The target is a DUF29 domain-containing protein from Morganellaceae.

Target sequence: MSNASKMYHHIKEHIESVRKVSRTGFVENGVTDMVINRACLILSLEYLLSDYRQKHSTVFNALNGKDALIHLVINKYNWLISDVRKMSLNDLLLAITDELSFTKLPDECKNFLSSIHYDKYHNCFEDFPDEEWDTSISQLYL

Starting binder: SIVRPLDPVDVILAEQSSEAELIEMAEFVTERLLAGASDEDRAAYRAGYLGMLRAARDEKRRRDAQ

Predicted structure:
């Protein structure tokens, strides 16, 4: 298994745990699509932020966890750090929608997403619980 | 326990995988999924999941051979 595939499965299982999706028996197709979509979103975000940290971290600040996302948004828009820290995860992701476009993602991520036909999974959860994005997962693979 | 049917991504990944990769995938997925279960239950689930991965790969290979 590639690191992208391992990370995808770990992220997907974490989403299913947070949302209490059954791990046995039947799961509704709409829920399955939304889980796949959310796993691909989080996978893409972690690859984006990994590249961002490589370019912008220092020995004094590694931009760990969600700090990379906050720093990216501040750097993109020049908004006040206090304002950006108050934004919901949904609003932060809205602000960086263009950065998550397929063509901007790192090649390893693009190759994985393409191989699974990620663009077939259009159904999205309306909410984004903070715990659904566990930033410790990507540390195991990236 | 009853193994959940493969989702479409699992099917695609199985179709692209070698036998060694399917075995690794089955172990990787069931290790987390059934971390709290007995060794017997985990082994049974892993065997069922691996059987489904192999079936998806074999069906793809049959289609490609026609």
């Amino acid at each position: 298994m590639s690191n992208a595939s391992k990370m995808y499965h770990h992220i997907k299982e974490h989403i299913e745990s947070v949302r209490k999706v059954s791990r046995t028996g039947f799961v509704e197709n709409g829920v399955t699509d939304m889980v796949i979509n959310r796993a691909c979103l989080i996978l893409s975000l972690e690859y984006l932020l990994s590249d961002y940290r490589q370019k912008h971290s220092t020995v004094f600040n590694a931009l760990n966890g969600k700090d990379a996302l906050i720093h990216l948004v501040i750097n993109k828009y020049n908004w006040l750090i206090s304002d950006v820290r108050k934004m919901s995860l949904n609003d932060l992701l809205l602000a960086i929608t263009d950065e998550l476009s397929f063509t901007k993602l790192p090649d390893e991520c693009k190759n994985f997403l393409s191989s699974i036909h990620y663009d077939k999974y259009h159904n999205c959860f309306e909410d984004f619980p903070d715990e659904e994005w566990d930033t410790s997962i990507s540390q195991l693979y990236l | 326990s009853i193994v959940r049917p493969l989702d479409p991504v699992d099917v695609i990944l199985a179709e692209q995988s070698s036998e060694a990769e399917l075995i690794e995938m089955a172990e990787f997925v069931t290790e987390r999924l059934l971390a709290g279960a007995s060794d017997e239950d985990r082994a049974a689930y892993r065997a069922g999941y691996l059987g489904m991965l192999r079936a998806a790969r074999d069906e793809k290979r049959r289609r490609d051979a026609q």

All structures and effects on binding described here were predicted by computation, not measured.

## Round 1: P8→E + D10→L

With P8→E + D10→L in the binder's first helix, the modelled interface deteriorated sharply. D10 had formed a hydrogen bond with target H9 and a salt bridge with target K12, whereas leucine only rested against H9. E8 gained polar bonds to target K120 and Y121 but sat near the negatively charged target D33. Lost polar contacts and charge repulsion may both have contributed, and the starting binder remained the parent sequence.

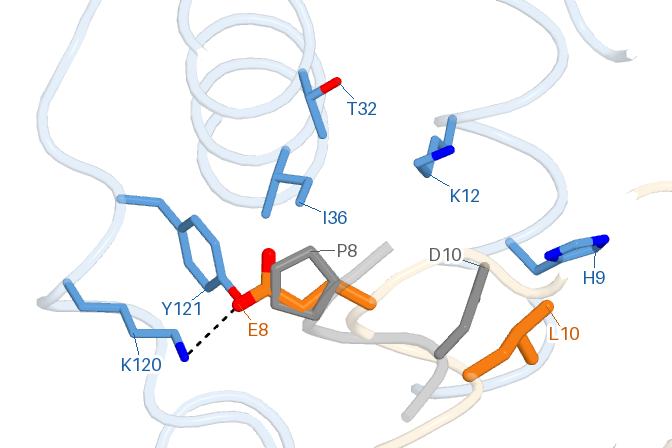
P8→E + D10→L, with old side chains in gray, new ones in orange and target residues, including H9, K12, K120 and Y121, in blue. These views use one predicted model apiece and draw its polar contacts as dashes; the text goes by what most predictions agree on, which may be fewer bonds.

## Round 2: V11→R + D41→A

V11→R + D41→A, in helices 1 and 3, left the prediction essentially unchanged and was not kept. Neither position made steady contact with the target before or after, which probably explains why such different side chains were tolerated.

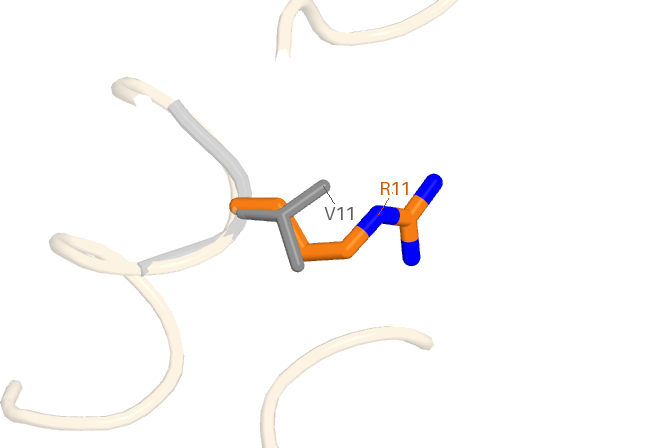
V11→R, with no target residue close enough to be drawn.

## Round 3: V29→R + L34→Y

The calculation favored V29→R + L34→Y in helix 2, and this variant became the parent sequence. Position 29 traded packing against target H9 for a salt bridge with target E13, while Y34 only grazed target R23. The binder also gained a hydrogen bond from its L33 backbone to R23, and lost the one from Y45. Offering E13 a positive partner is a plausible source of the gain, though neither mutation was tested alone.

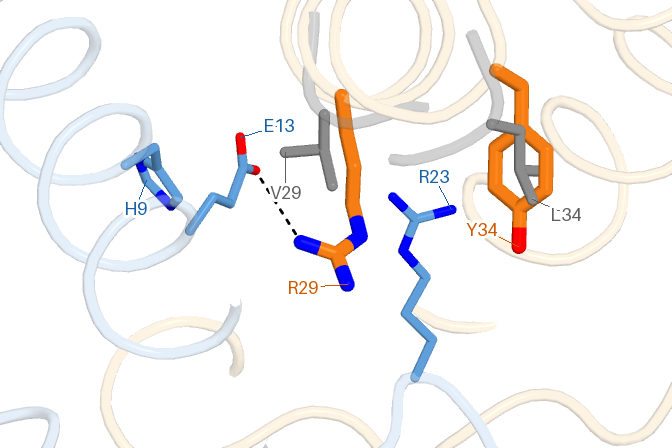
V29→R + L34→Y beside target H9, E13 and R23.

## Round 4: A37→Y + G48→Q

A37→Y + G48→Q had a negative predicted effect. The loop tyrosine brushed target T24, where alanine had made no steady contact, and position 48 in helix 3 stayed out of the interface. Elsewhere, binder D10 lost its salt bridge to target K12, and binder R4 came close to that same positive charge. These shifts may have outweighed the contacts gained, but the mutated residues themselves offer little explanation.

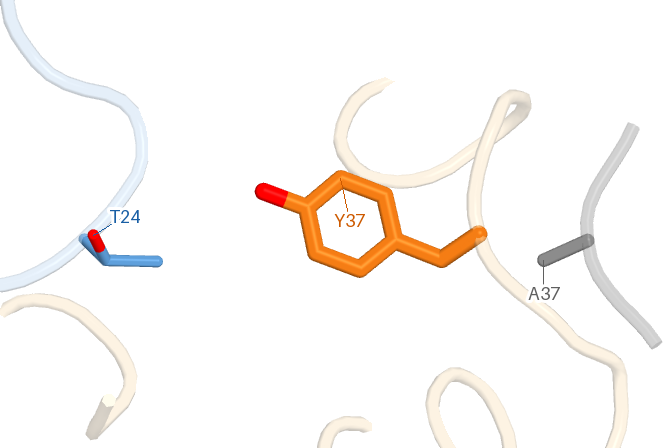
A37→Y near target T24.

## Round 5: R29→V + L33→R + A37→Y

The modelled interface improved with R29→V + L33→R + A37→Y, which was carried forward alongside Y34 in the new parent sequence. The restored V29 again lay against target H9. R33 kept leucine's packing with target E13 and R23 and took over the salt bridge to E13, despite the nearby positive charge of target K12. Y37 now settled against R23, while binder D10 lost its bonds to H9 and K12.

Moving the arginine one helical turn seems to have let the binder engage H9 and E13 together. No single mutation can take the credit, and A37→Y had just been part of a disfavored variant.

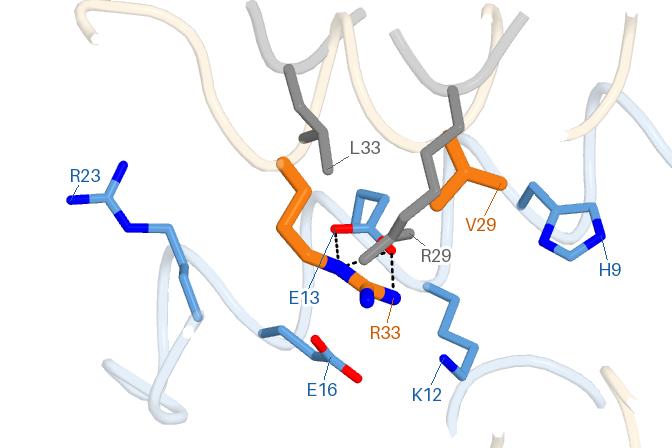
R29→V + L33→R among target H9, K12, E13, E16 and R23.

## Round 6: Q16→G + E24→Q + R32→A

Q16→G + E24→Q + R32→A, spanning helices 1 and 2, was strongly disfavored. In the parent sequence, Q16 hydrogen-bonded to the backbone of target S115, E24 engaged target M1 and K6, and R32 lay against target H10 and E13. The variant could not be placed reliably, so its contacts are unknown. Stripping back side chains and neutralizing K6's salt-bridge partner may have removed too much support.

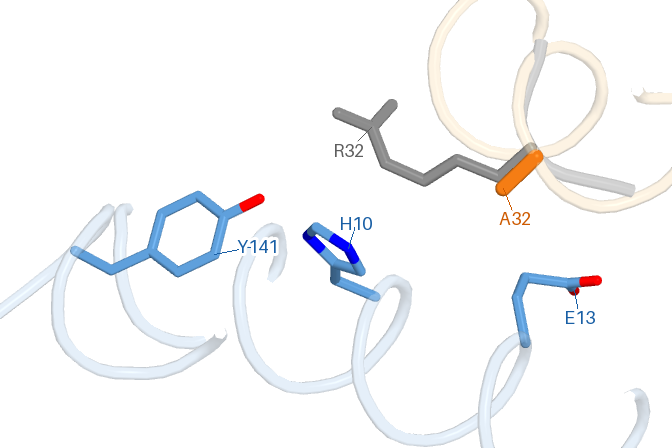
R32→A near target H10, E13 and Y141, with the variant laid onto the parent's pose.

## Round 7: P5→I + V9→W + E24→M

The predicted effect of P5→I + V9→W + E24→M was strongly negative, and no dependable binding arrangement emerged. P5, in the opening loop, had only skimmed target G25, but V9 in helix 1 had nestled among target Y8, I36, I116 and Y121. Tryptophan may be too bulky for that hydrophobic pocket, and methionine cannot replace E24's salt bridge to target K6.

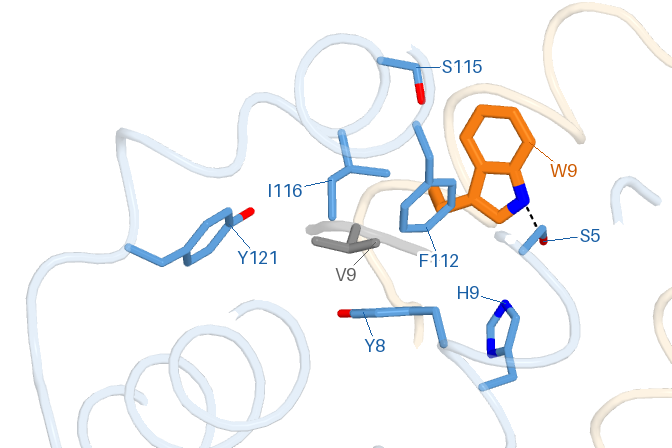
V9→W among target residues including Y8, F112, I116 and Y121.

## Round 8: V9→A + Y34→A

V9→A + Y34→A made the modelled interface deteriorate markedly. A9 still reached target I36 and I116, but no longer the rings of Y8 and Y121. In the parent sequence, Y34 leaned on target R23 and hydrogen-bonded to its backbone, and alanine did neither. An underfilled pocket and a looser hold on R23 are both plausible causes.

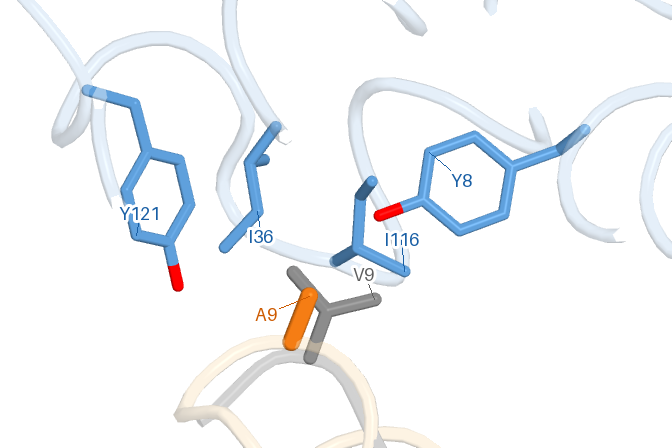
V9→A surrounded by target Y8, I36, I116 and Y121.

## Round 9: P5→A + V9→M + R33→W

The calculation strongly disfavored P5→A + V9→M + R33→W. Position 5 stayed peripheral, and M9 touched the same target residues as valine, although its longer, flexible chain need not fit as well. W33 preserved packing against target E13 and R23 but gave up the salt bridge to E13, and binder Y37 lost contact with R23. The missing charge pair is the most visible suspect, though it was not isolated.

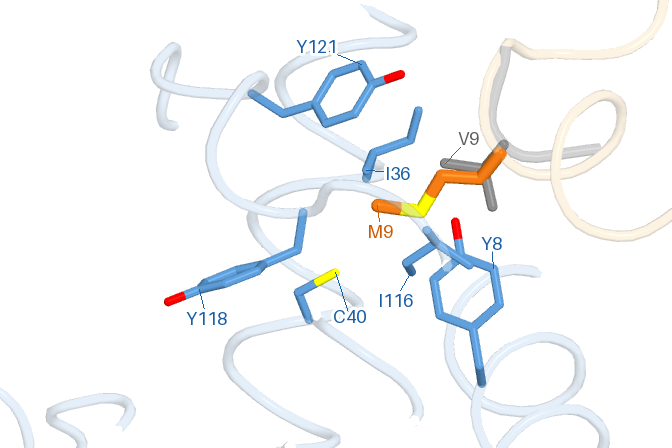
V9→M with target residues including Y8, I36, I116 and Y121.

## Round 10: I12→V + Y37→H

For I12→V + Y37→H, the predicted effect was negative. Shortening I12 in helix 1 kept its contact with target H117 but lost I116, and H37 did not maintain the tyrosine's contact with target R23. New hydrogen bonds from binder R32 to target H10 and Y141 apparently did not make up for the lost packing.

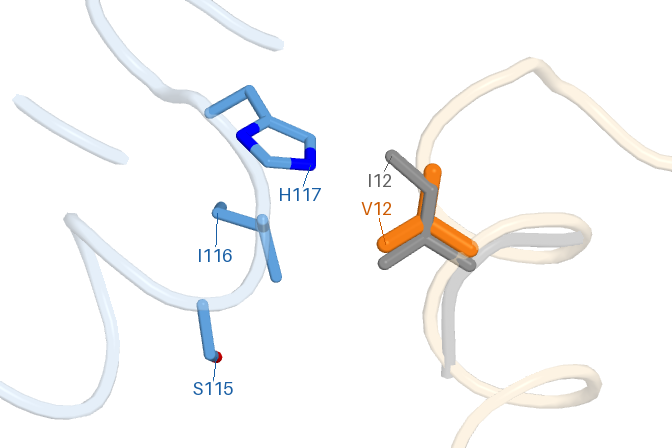
I12→V next to target S115, I116 and H117.

## Round 11: D10→E + Q16→V

D10→E + Q16→V, both in helix 1, was heavily disfavored, leaving the binder's position uncertain. D10 had only a glancing contact with target H9 in the parent sequence, whereas Q16 bonded to the backbone of target S115. Valine's side chain cannot make that hydrogen bond and suits helices less well, which may explain the result, though the longer E10 could also have contributed.

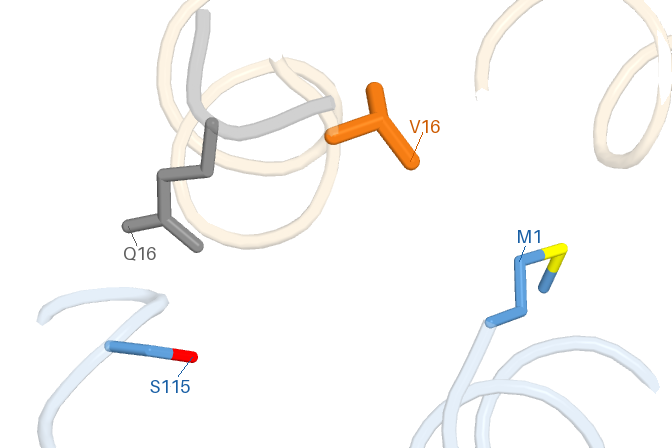
Q16→V with target M1 and S115.

## Round 12: E24→G + Y37→E + Y45→F

The modelled interface deteriorated greatly after E24→G + Y37→E + Y45→F. Glycine gave up E24's salt bridge to target K6 and its hydrogen bond to the backbone of target M1. E37 scarcely reached target R23 despite their opposite charges. In helix 3, F45 lost the tyrosine's contact with target T24, so the cost may have been spread across all these sites.

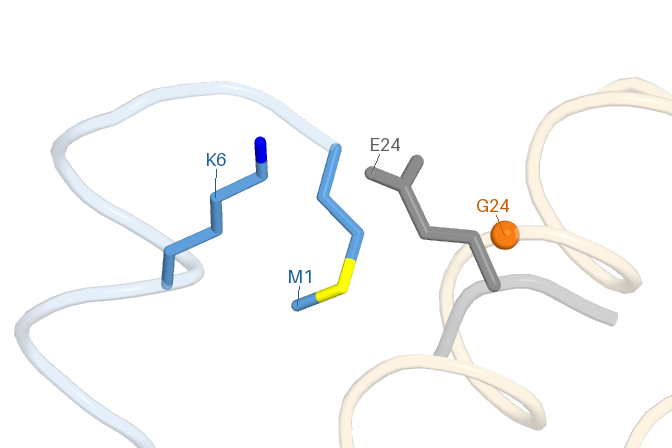
E24→G beside target M1 and K6.

## Round 13: V29→S + R33→D + Y37→T

V29→S + R33→D + Y37→T had a large negative predicted effect. S29 lost valine's packing against target H9. The binder's D33 formed a salt bridge with target R23 but put a negative charge beside target E13, where arginine had been complementary. Binder residues 34 and 37 also let go of R23, so repulsion and lost packing probably outweighed the new bridge.

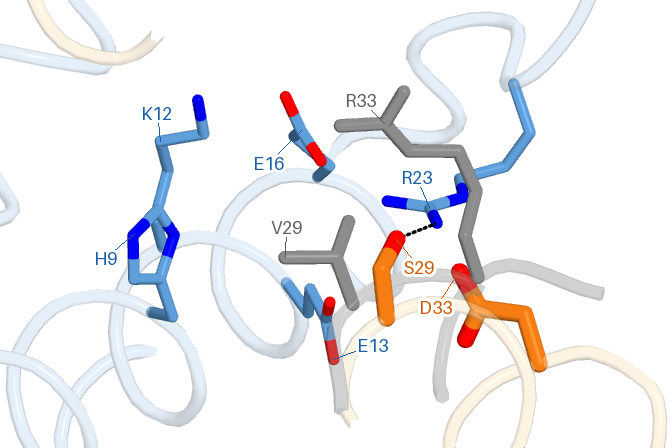
V29→S + R33→D near target H9, K12, E13, E16 and R23.

## Round 14: R4→M + D7→Q + Q16→M

R4→M + D7→Q + Q16→M was strongly disfavored by the calculation, which found no trustworthy placement for the variant. In the binder's opening loop, R4 had paired with target E16 and D7 with target K12. Neutral replacements cannot form those salt bridges, and methionine lacks the amide with which Q16 could bond to target S115. These polar contacts may together help orient the binder.

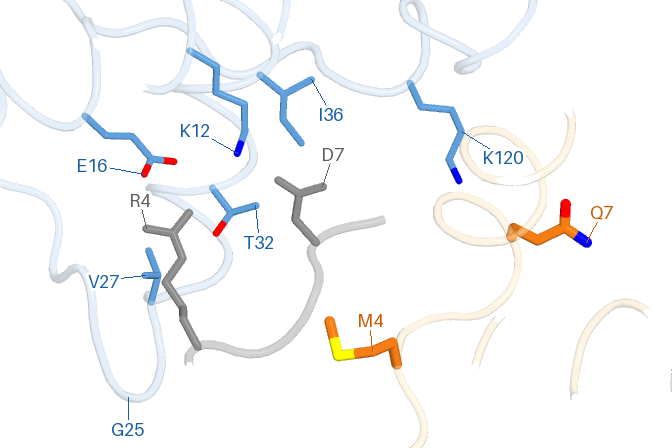
R4→M + D7→Q near target K12, E16, V27 and T32, with the variant laid onto the parent's pose.

## Round 15: P8→V + M25→S

The predicted effect of P8→V + M25→S was roughly neutral, so the parent sequence stayed. In helix 1, V8 made fuller contact with target Y121 than proline had, and in helix 2 the smaller S25 still reached target M1. Both positions appear to allow some variation, unless opposing effects cancelled.

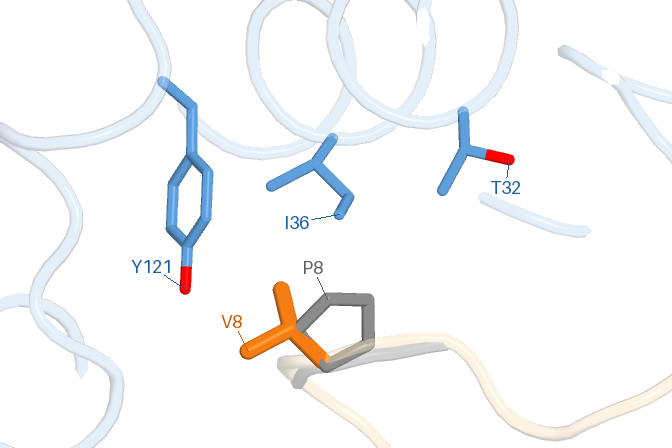
P8→V beside target T32, I36 and Y121.

## Round 16: R4→L + F28→K

With R4→L + F28→K, the modelled interface deteriorated steeply. L4 still touched the target loop at R23 and G25, but lost arginine's salt bridge to target E16 and its hydrogen bond to the backbone of target S22. In helix 2, F28 had spanned target M1, K6, H9, H10 and Y141, while lysine merely grazed E13. Losing either the polar anchor or the broad aromatic contact could account for the decline.

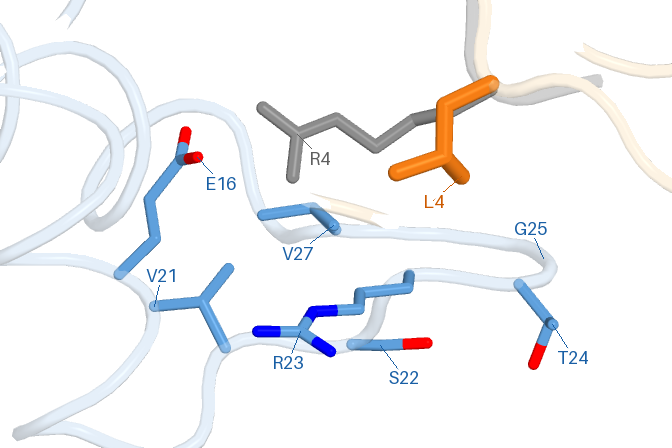
R4→L with target E16 and loop residues including S22, R23, G25 and V27.

## The resulting design

The best design came from round 5 and differed from the start by L33→R + L34→Y + A37→Y. The calculation strongly favored it over the starting binder, and its interface was predicted with confidence.

Final sequence: SIVRPLDPVDVILAEQSSEAELIEMAEFVTERRYAGYSDEDRAAYRAGYLGMLRAARDEKRRRDAQ

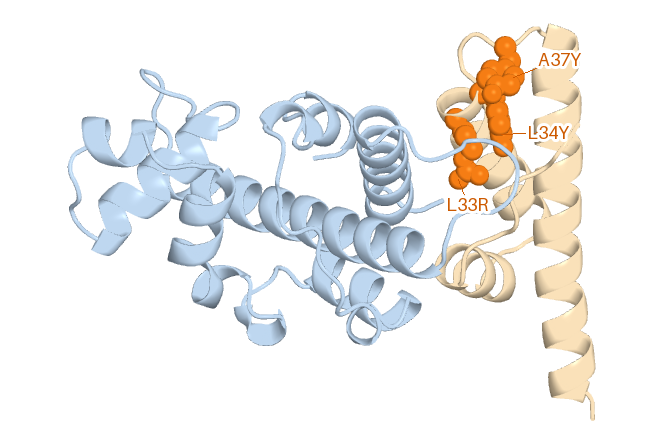
The whole final complex, with the target in pale blue, the binder in pale orange and side chains that differ from the start as orange spheres.

## What this target wants from a binder

Because mutations came in groups, the preferences at individual positions are inferences. Along helix 2 and the following loop, the predictions favor an arginine that reaches target E13, best placed at 33 alongside V29, with tyrosines at 34 and 37 against target R23. They also favor keeping the aromatic F28 against target H9, H10 and Y141, and the acidic E24 beside target M1 and K6.

In helix 1, they favor a compact, branched V9 in the pocket formed by target Y8, I36, I116 and Y121, a hydrophobic I12 long enough to reach I116, and a hydrogen-bonding Q16 for the backbone of target S115. In the opening loop, R4 and D7 supply complementary charges for target E16 and K12.

The predictions argue against shrinking or enlarging V9, placing an acid beside target E13, neutralizing the binder's salt-bridging residues or removing its contacting aromatic rings. Binder positions 11 and 41 appeared tolerant, as did the pairing of valine at 8 with serine at 25.